User: A helix-borne tryptophan stands out in this site on a lipid/polyisoprenoid-binding YceI-like domain-containing protein from Algoriphagus. What makes a 93-residue minibinder suit it?

Target sequence: MNKTGMLILLLLASCCVDKSNFKIQKALVQTRQIQAKTTEKEVDTLKLDLDRSKLYWKGTKMRGAGSHEGEVIISQGFLLRDNAGLSGGKFEINMKSISITDIPKTDPIPIKNLTEHLMHADFFDVDNFPNSGFVITKITTHFPENPEISGNLTIRGITKNVTLSAIHHDNTLSSRFLIDRFDWNIAYEGSWADRTLVDREIEFRVKLVLRE

Starting binder: PAYERSLRRMFRKLSDEELDEYIEEIEDRLEELARRRARGEDPIPRGNNAFMYQLINPDAPFDPNEPLTVDEEERILRLFLRLLRQVRRERSA

Structure prediction before any mutation:
């Protein structure tokens, strides 16, 4: 890419950023699991590049007055593609991999305390539910670069079908969305502080990179 | 202490309505703890009270197997209530 082409791309990106309606979508939640349909079509399996695929989390407290954020590892996954495009997929998340990235490593005790909080039986209950997962149940492609994806999200052993918007560009599928943690009983029956002072919304940012 | 400044900084991000709602929530919780003490009930099982403990003792190790007592939770909540009320009064001055 020459210098002139690079400058034009930066200007276009700046114009897109100036549209100030960056709202983080809430995942639209149904109260029960939707059964994934069995396809009779011939499909290609598109494997994830697990090293380049990323899942970020962010939680807040006291109506956003404080926050913490970090990462969690996608342990396996794939997308499915048929003659019409993306048609399915399945992803597994290693909950034992939860890490905190906004606390300096020079503060190991706060890191340990927050990690134990997140893994505790009242929160993610990682000892009993070491994996979370997402199974795509429907993909709607009114706009090829912006599919609407529905899937069965399992966290803490509870499965709910959610619908969210994604961005599909080249070999990358990405999304940024909020969930209401009480829909998965995450610290719903926990301590008063977890129910009252920790905000209900958890933000996720996911980047799924396909192998070449 | 440094943690009180940090807590006031966080509370100043709240709206007047949010401050009033948290003050009420904490007052209600303190009444519940008083009822438990009057009944002679055992320490509240900690579950995961690390959130409040970390805010005032960020450098202290937390033992999830050692329950937070009613007295300890009450002490922390009274600190929170005092600081929330202080921030609320500053907006009325």
């Amino acid at each position: 890419m020459n210098k002139t082409g690079m400058l034009i791309l930066l200007l276009l990106a700046s114009c897109c950023v100036d549209k100030s309606n960056f709202k983080i979508q809430k995942a639209l939640v149904q109260t029960r699991q939707i059964q994934a349909k069995t396809t009779e079509k011939e499909v290609d399996t598109l494997k994830l590049d697990l090293d380049r695929s990323k899942l970020y989390w962010k939680g807040t407290k006291m109506r956003g007055a404080g926050s913490h954020e970090g990462e969690v590892i996608i342990s396996q996954g794939f997308l499915l593609r048929d003659n019409a495009g993306l048609s399915g997929g399945k992803f597994e998340i290693n909950m034992k991999s939860i890490s905190i990235t906004d606390i300096p490593k020079t503060d190991p005790i706060p890191i340990k305390n927050l990690t134990e909080h997140l893994m505790h039986a009242d929160f993610f209950d990682v000892d009993n539910f070491p994996n979370s997962g997402f199974v795509i149940t429907k993909i709607t492609t009114h706009f090829p670069e912006n599919p609407e994806i529905s899937g069965n999200l399992t966290i803490r052993g509870i499965t709910k079908n959610v619908t969210l918007s994604a961005i599909h560009h080249d070999n990358t599928l990405s999304s940024r969305f909020l969930i209401d943690r009480f829909d998965w009983n995450i610290a719903y029956e926990g301590s008063w502080a977890d129910r009252t002072l920790v905000d209900r919304e958890i933000e996720f940012r996911v980047k799924l990179v396909l192998r070449e | 202490p440094a943690y009180e400044r940090s807590l006031r900084r966080m509370f100043r991000k709240l709206s007047d309505e949010e401050l009033d709602e948290y003050i009420e929530e904490i007052e209600d919780r303190l009444e519940e703890l008083a009822r438990r003490r009057a009944r002679g009930e055992d320490p509240i099982p900690r579950g995961n009270n690390a959130f409040m403990y970390q805010l005032i003792n960020p450098d202290a190790p937390f033992d999830p197997n050692e329950p937070l007592t009613v007295d300890e939770e009450e002490r922390i909540l009274r600190l929170f209530l005092r600081l929330l009320r202080q921030v609320r009064r500053e907006r009325s001055a």

Advisor: The structures are computed, and every shift in binding is a prediction rather than a measurement. Each variant changes the binder and is compared with the incumbent, the best design so far.

User: What happens with leucine in place of Met10, valine in place of Ile26 and valine in place of Phe51?

Advisor: Predicted affinity increases, and this becomes the incumbent. In the binder's third helix, Val51 trades phenylalanine's contact with target Lys61 for Val198 while keeping Leu197, so a compact side chain may suit this hydrophobic patch. Leu10 keeps target Met62 and Ala65, and Val26 stays by Trp192. The three changes share the credit.

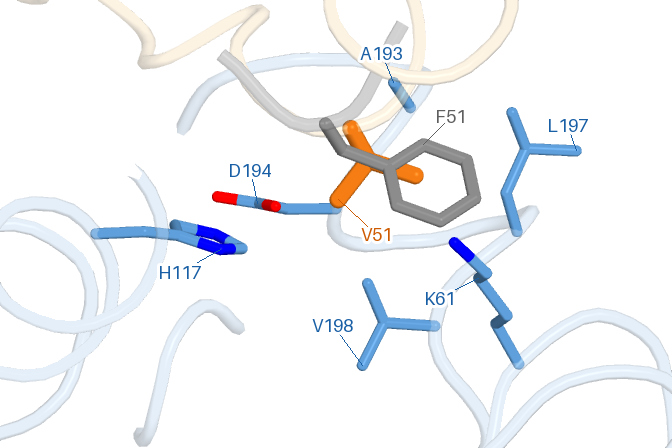
Valine in place of Phe51 near target Lys61, Leu197 and Val198, with the old side chain gray, the new one orange and target residues blue. Only one of the repeated predictions is pictured each time, with dashes for its possible hydrogen bonds; some don't hold up in repeat predictions, and the text doesn't count them.

User: And aspartate in place of Gln54, with valine in place of Phe62?

Advisor: This variant is predicted to bind better, so both changes carry forward. Gln54, also in the third helix, only grazes the target, whereas aspartate forms a salt bridge with target Lys61 and a hydrogen bond to His68. Loop residue Val62 keeps contact with target Asn113 and adds a backbone hydrogen bond. Either change could contribute.

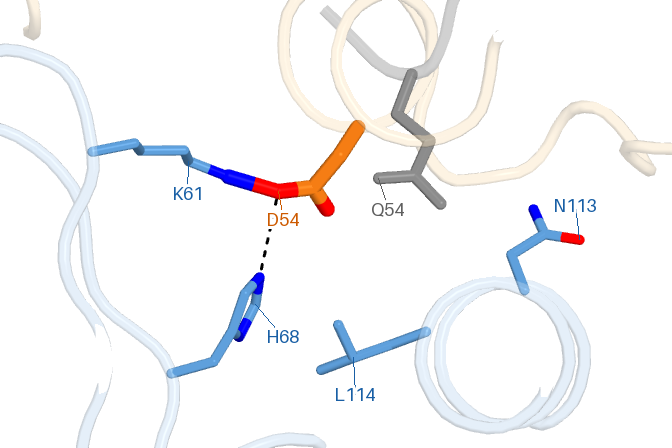
Aspartate in place of Gln54, with target Lys61, His68, Asn113 and Leu114.

User: What about serine in place of Tyr22, lysine in place of Arg46 and valine in place of Ala60?

Advisor: Predicted affinity decreases. From the second helix, Tyr22 lies against target Met62, Arg63 and Leu197, but little serine retains only a hydrogen bond to Arg63. Lys46 loses arginine's salt bridge with target Glu189, while Val60 preserves the backbone bond to Asn113. Both losses plausibly matter.

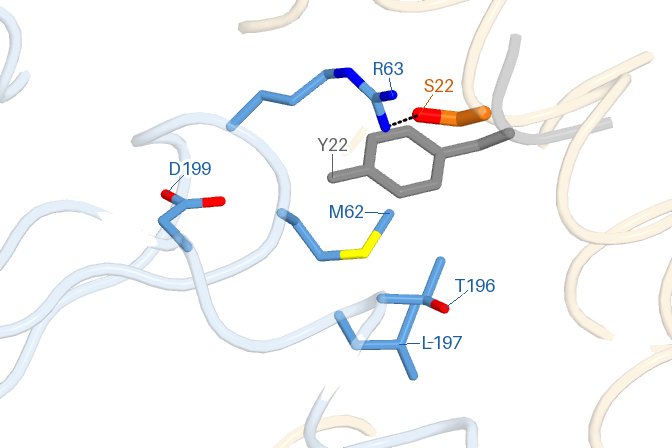
Serine in place of Tyr22, with target Met62, Arg63 and Leu197.

User: Phenylalanine in place of Leu10, and glutamate in place of Asp59?

Advisor: The pair is predicted to bind far worse. Phe10 leaves target Ala65 for Arg63 and Leu197, and its first-helix neighbors Phe11 and Lys13 lose their hold on target Met62 and Ala65, suggesting that the ring displaces the helix. Glu59, like aspartate, sits near the negative charge of target Asp107.

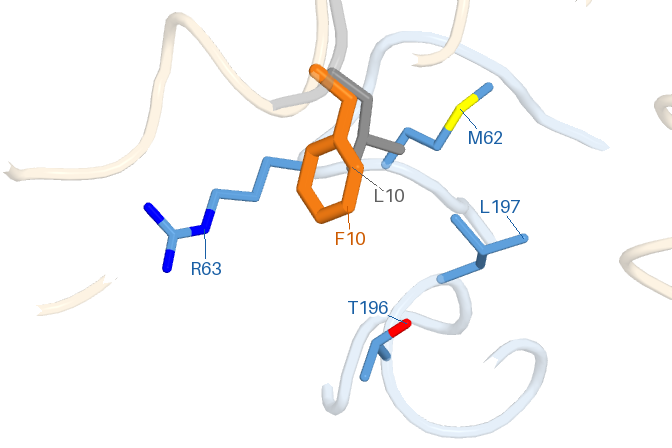
Phenylalanine in place of Leu10, with the old binder laid onto the new pose beside target Met62, Arg63 and Leu197.

User: How about alanine in place of Glu18 and histidine in place of Pro45?

Advisor: Predicted affinity is essentially unchanged, and the incumbent stays. Alanine still rests against target Arg63, so the acid at 18 seems dispensable. Neither residue at loop position 45 touches the target consistently.

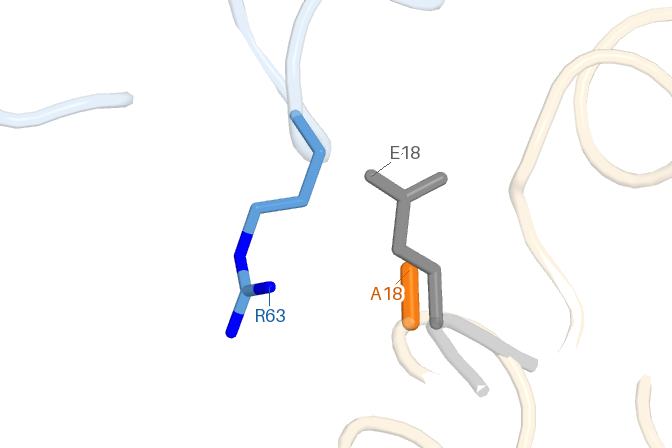
Alanine in place of Glu18, beside target Arg63.

User: Methionine in place of Arg29, phenylalanine in place of Val51 and glutamine in place of Asp54?

Advisor: This is predicted to bind much worse, and no reliable pose emerges, so new contacts cannot be read. It removes an arginine lying against target Trp192, the valine on the hydrophobic patch and the aspartate paired with Lys61. Their individual costs are unknown.

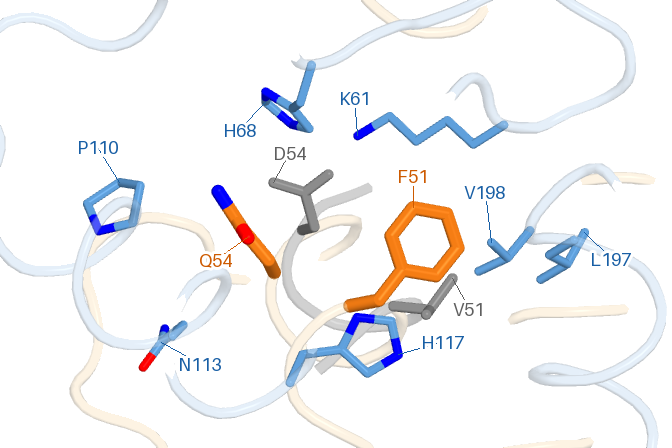
Phenylalanine in place of Val51 and glutamine in place of Asp54, with target Lys61, His68, Leu197 and Val198.

User: What of methionine in place of Leu14, with proline in place of Gly47?

Advisor: Predicted affinity falls. Both are loop positions: Met14 touches target Met62 as leucine does, and Pro47 gains a backbone hydrogen bond to Ser191. The contacts do not explain the decline.

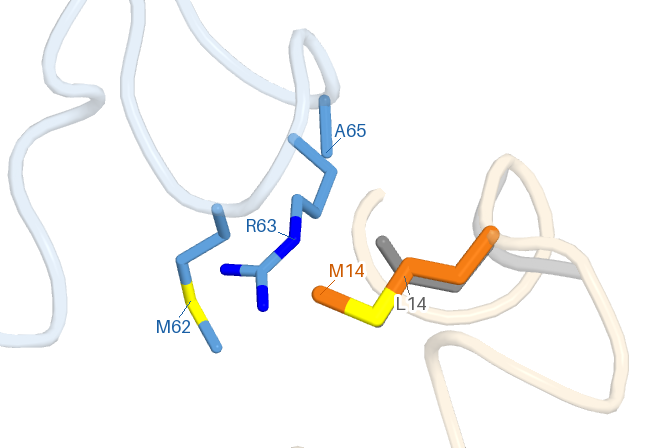
Methionine in place of Leu14, with target Met62, Arg63 and Ala65.

User: Arginine in place of Ala50, isoleucine in place of Val62 and alanine in place of Pro64?

Advisor: Together they are predicted to bind worse. Arg50 reaches target Asn113 as well as His117, but the binder's loop after the third helix lets go: position 62 loses Asn113 and position 64 loses His120, backbone hydrogen bonds included. Valine and the rigid proline may hold that loop in a fitting shape.

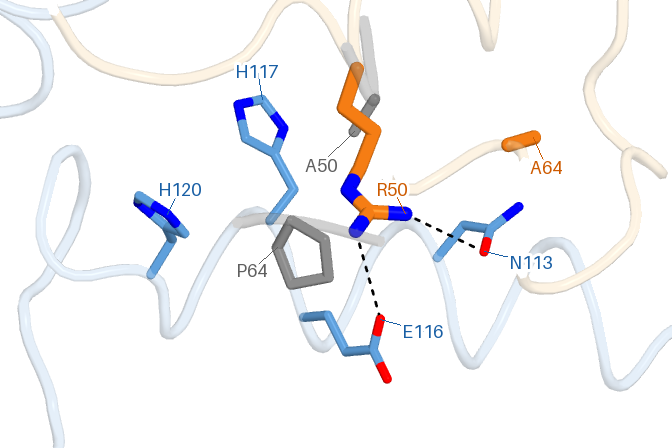
Arginine in place of Ala50 and alanine in place of Pro64, with target Asn113, His117 and His120.

User: Phenylalanine in place of Leu14, serine in place of Val26 and glutamate in place of Asp54?

Advisor: Predicted affinity decreases sharply. Glu54 keeps aspartate's bonds to target Lys61 and His68, and Ser26 touches Trp192. Phe14, however, moves from target Met62 to Arg63, and the first helix loses contacts with Met62 and Ala65. Crowding there is a possible cause, though the other changes are not cleared.

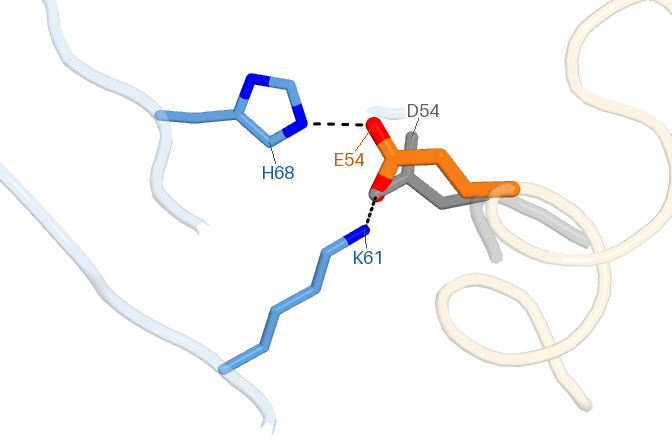
Glutamate in place of Asp54, with target Lys61 and His68.

User: Glutamate in place of Arg29, glutamate in place of Asp59 and phenylalanine in place of Leu77?

Advisor: The variant is predicted to bind far worse, although its contacts hardly differ and leave the reason open. Positions 29 and 77 still meet target Trp192, and Glu59 remains near Asp107 while adding Pro110. Arginine may simply be a better partner than glutamate for an electron-rich aromatic face.

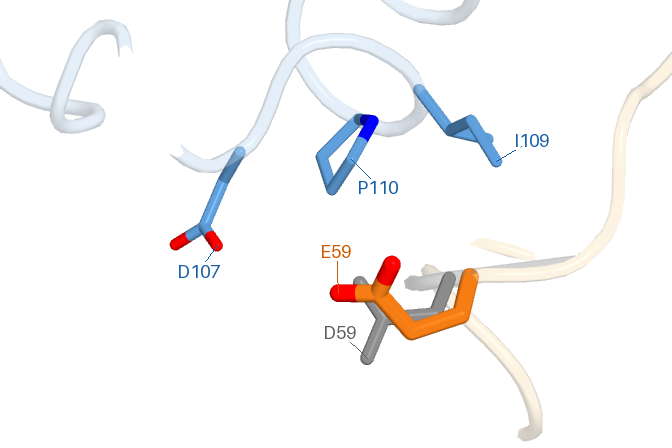
Glutamate in place of Asp59, with target Asp107, Ile109 and Pro110.

User: Tryptophan in place of Val26, lysine in place of Gly47 and glutamate in place of Leu55?

Advisor: Predicted affinity drops steeply, and the binder shifts on the target. Trp26 reaches target Ala193 and Leu197, Lys47 only brushes the surface, and Glu55 adds a salt bridge to Lys61, which leucine simply lies against. But binder Val51 loses Leu197 and Met52 loses Ala193, so the new bonds seem to come at the expense of the third helix's fit.

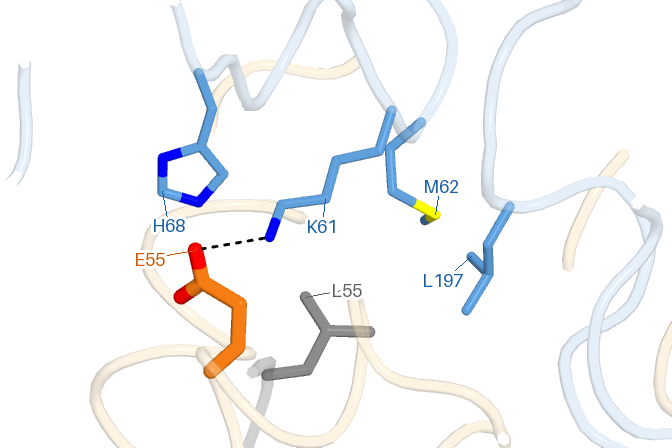
Glutamate in place of Leu55, with target Lys61, Met62, His68 and Leu197.

User: Glutamine in place of Leu55, and aspartate in place of Glu73?

Advisor: A large decrease in affinity is predicted. Asp73, in the fourth helix, gives up only a faint touch on target Trp192. Gln55 still meets target Lys61, but binder Asp54 loses both its bonds and Val51 loses Leu197. Leucine's nonpolar bulk may seat these neighbors.

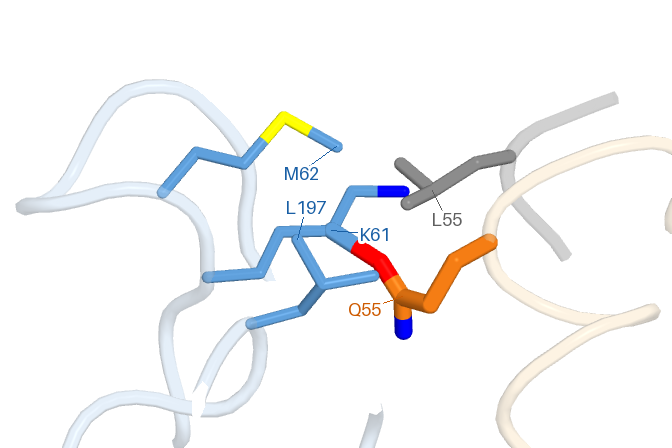
Glutamine in place of Leu55, with target Lys61, Met62 and Leu197.

User: Methionine in place of Leu10, phenylalanine in place of Asp54 and phenylalanine in place of Val62?

Advisor: This combination is predicted to bind worse. Met10 adds contacts with target Lys61 and Gly66, but Phe54 abandons the bonds to Lys61 and His68 to lie against Asn113 and His117. Binder Phe62 loses Asn113, and its neighboring prolines lose Ile109 and His120. Extra packing apparently cannot repay those losses.

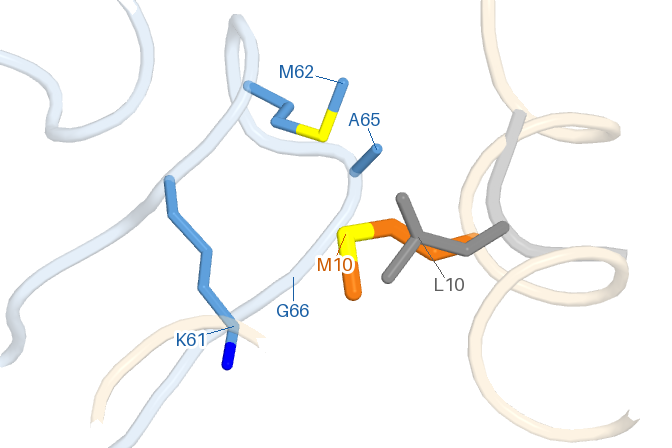
Methionine in place of Leu10, with target Lys61, Met62, Ala65 and Gly66.

User: Tyrosine in place of Glu21, with phenylalanine in place of Leu77?

Advisor: Predicted affinity goes down. Glu21, in the second helix, forms a salt bridge with target Arg63 that neutral tyrosine cannot make. Phe77 meets target Trp192 as leucine does. The lost charge pair is the visible suspect, though the larger ring may also cost something.

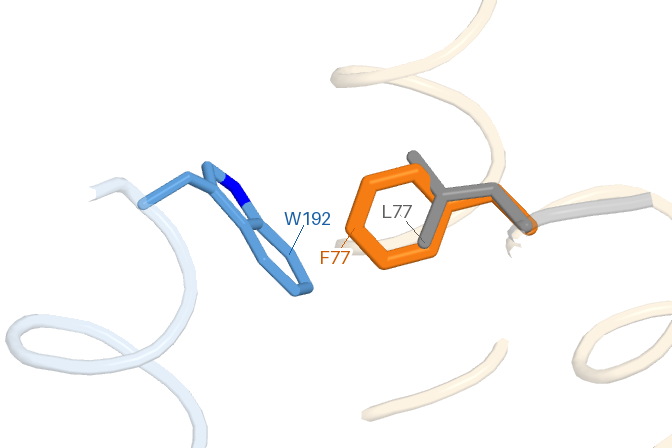
Phenylalanine in place of Leu77, beside target Trp192.

User: Aspartate in place of Glu18, and proline in place of Leu55?

Advisor: These are predicted to bind much worse, with a shifted pose. Asp18 keeps contact with target Arg63, but Pro55 scarcely reaches Lys61, and contacts with target Met62 and Ile109 are lost elsewhere. Proline removes leucine's bulk and cannot donate a backbone hydrogen bond, so it probably distorts the third helix.

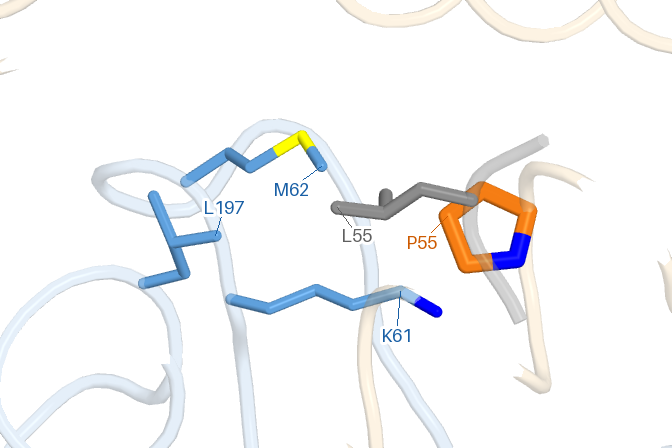
Proline in place of Leu55, with target Lys61, Met62 and Leu197.

User: Serine in place of Arg46, methionine in place of Val51 and leucine in place of Asn65?

Advisor: Predicted affinity decreases. Ser46 exchanges the salt bridge to target Glu189 for a backbone bond with Ser191, and Leu65 touches His120 without asparagine's hydrogen bond. Met51 keeps valine's contacts and adds Lys61, yet the binder's following loop releases Ile109 and Asn113. The lost polar bonds may outweigh the added packing.

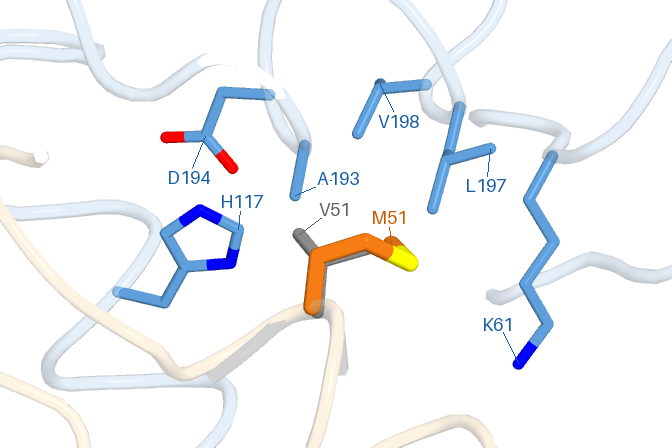
Methionine in place of Val51, with target Lys61, Ala193, Leu197 and Val198.

User: Which design comes out best?

Advisor: The second variant, which is predicted to bind better than the start and has a confidently modelled interface. It carries Leu10, Val26, Val51, Asp54 and Val62.

Final binder: PAYERSLRRLFRKLSDEELDEYIEEVEDRLEELARRRARGEDPIPRGNNAVMYDLINPDAPVDPNEPLTVDEEERILRLFLRLLRQVRRERSA

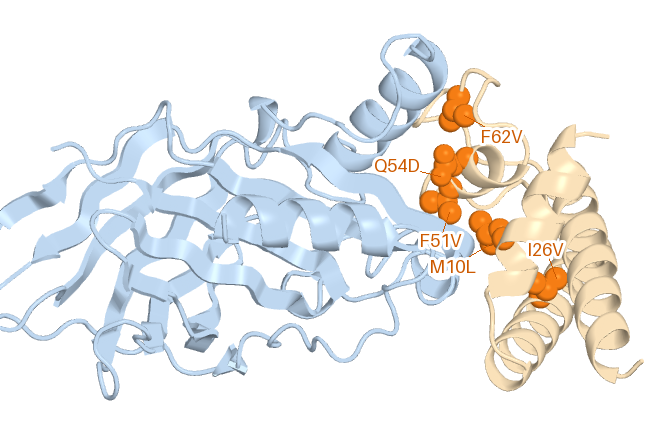
The whole final complex, with the target pale blue, the binder pale orange and the side chains that differ from the start as orange spheres.

User: So what does this target want from a binder?

Advisor: Every variant combines changes, so preferences at single positions are inferences. The predictions favor moderately sized hydrophobic side chains: binder Leu10 and Leu14 against target Met62, Val51 against Ala193, Leu197 and Val198, and Leu55 against Lys61. Binder Tyr22 spans target Met62, Arg63 and Leu197, while Arg29 and Leu77 meet Trp192.

They also favor matched charges, with binder Asp54 at target Lys61 and His68, Glu21 at Arg63, and Arg46 at Glu189. The binder's loop from Ala60 to Asn65 does best keeping Val62, Pro64 and its hydrogen bonds to target Asn113 and His120.

They disfavor bulky rings at binder positions 10, 14, 26, 51, 54, 62 and 77, polar residues or proline at 55, and giving up established salt bridges for extra contact.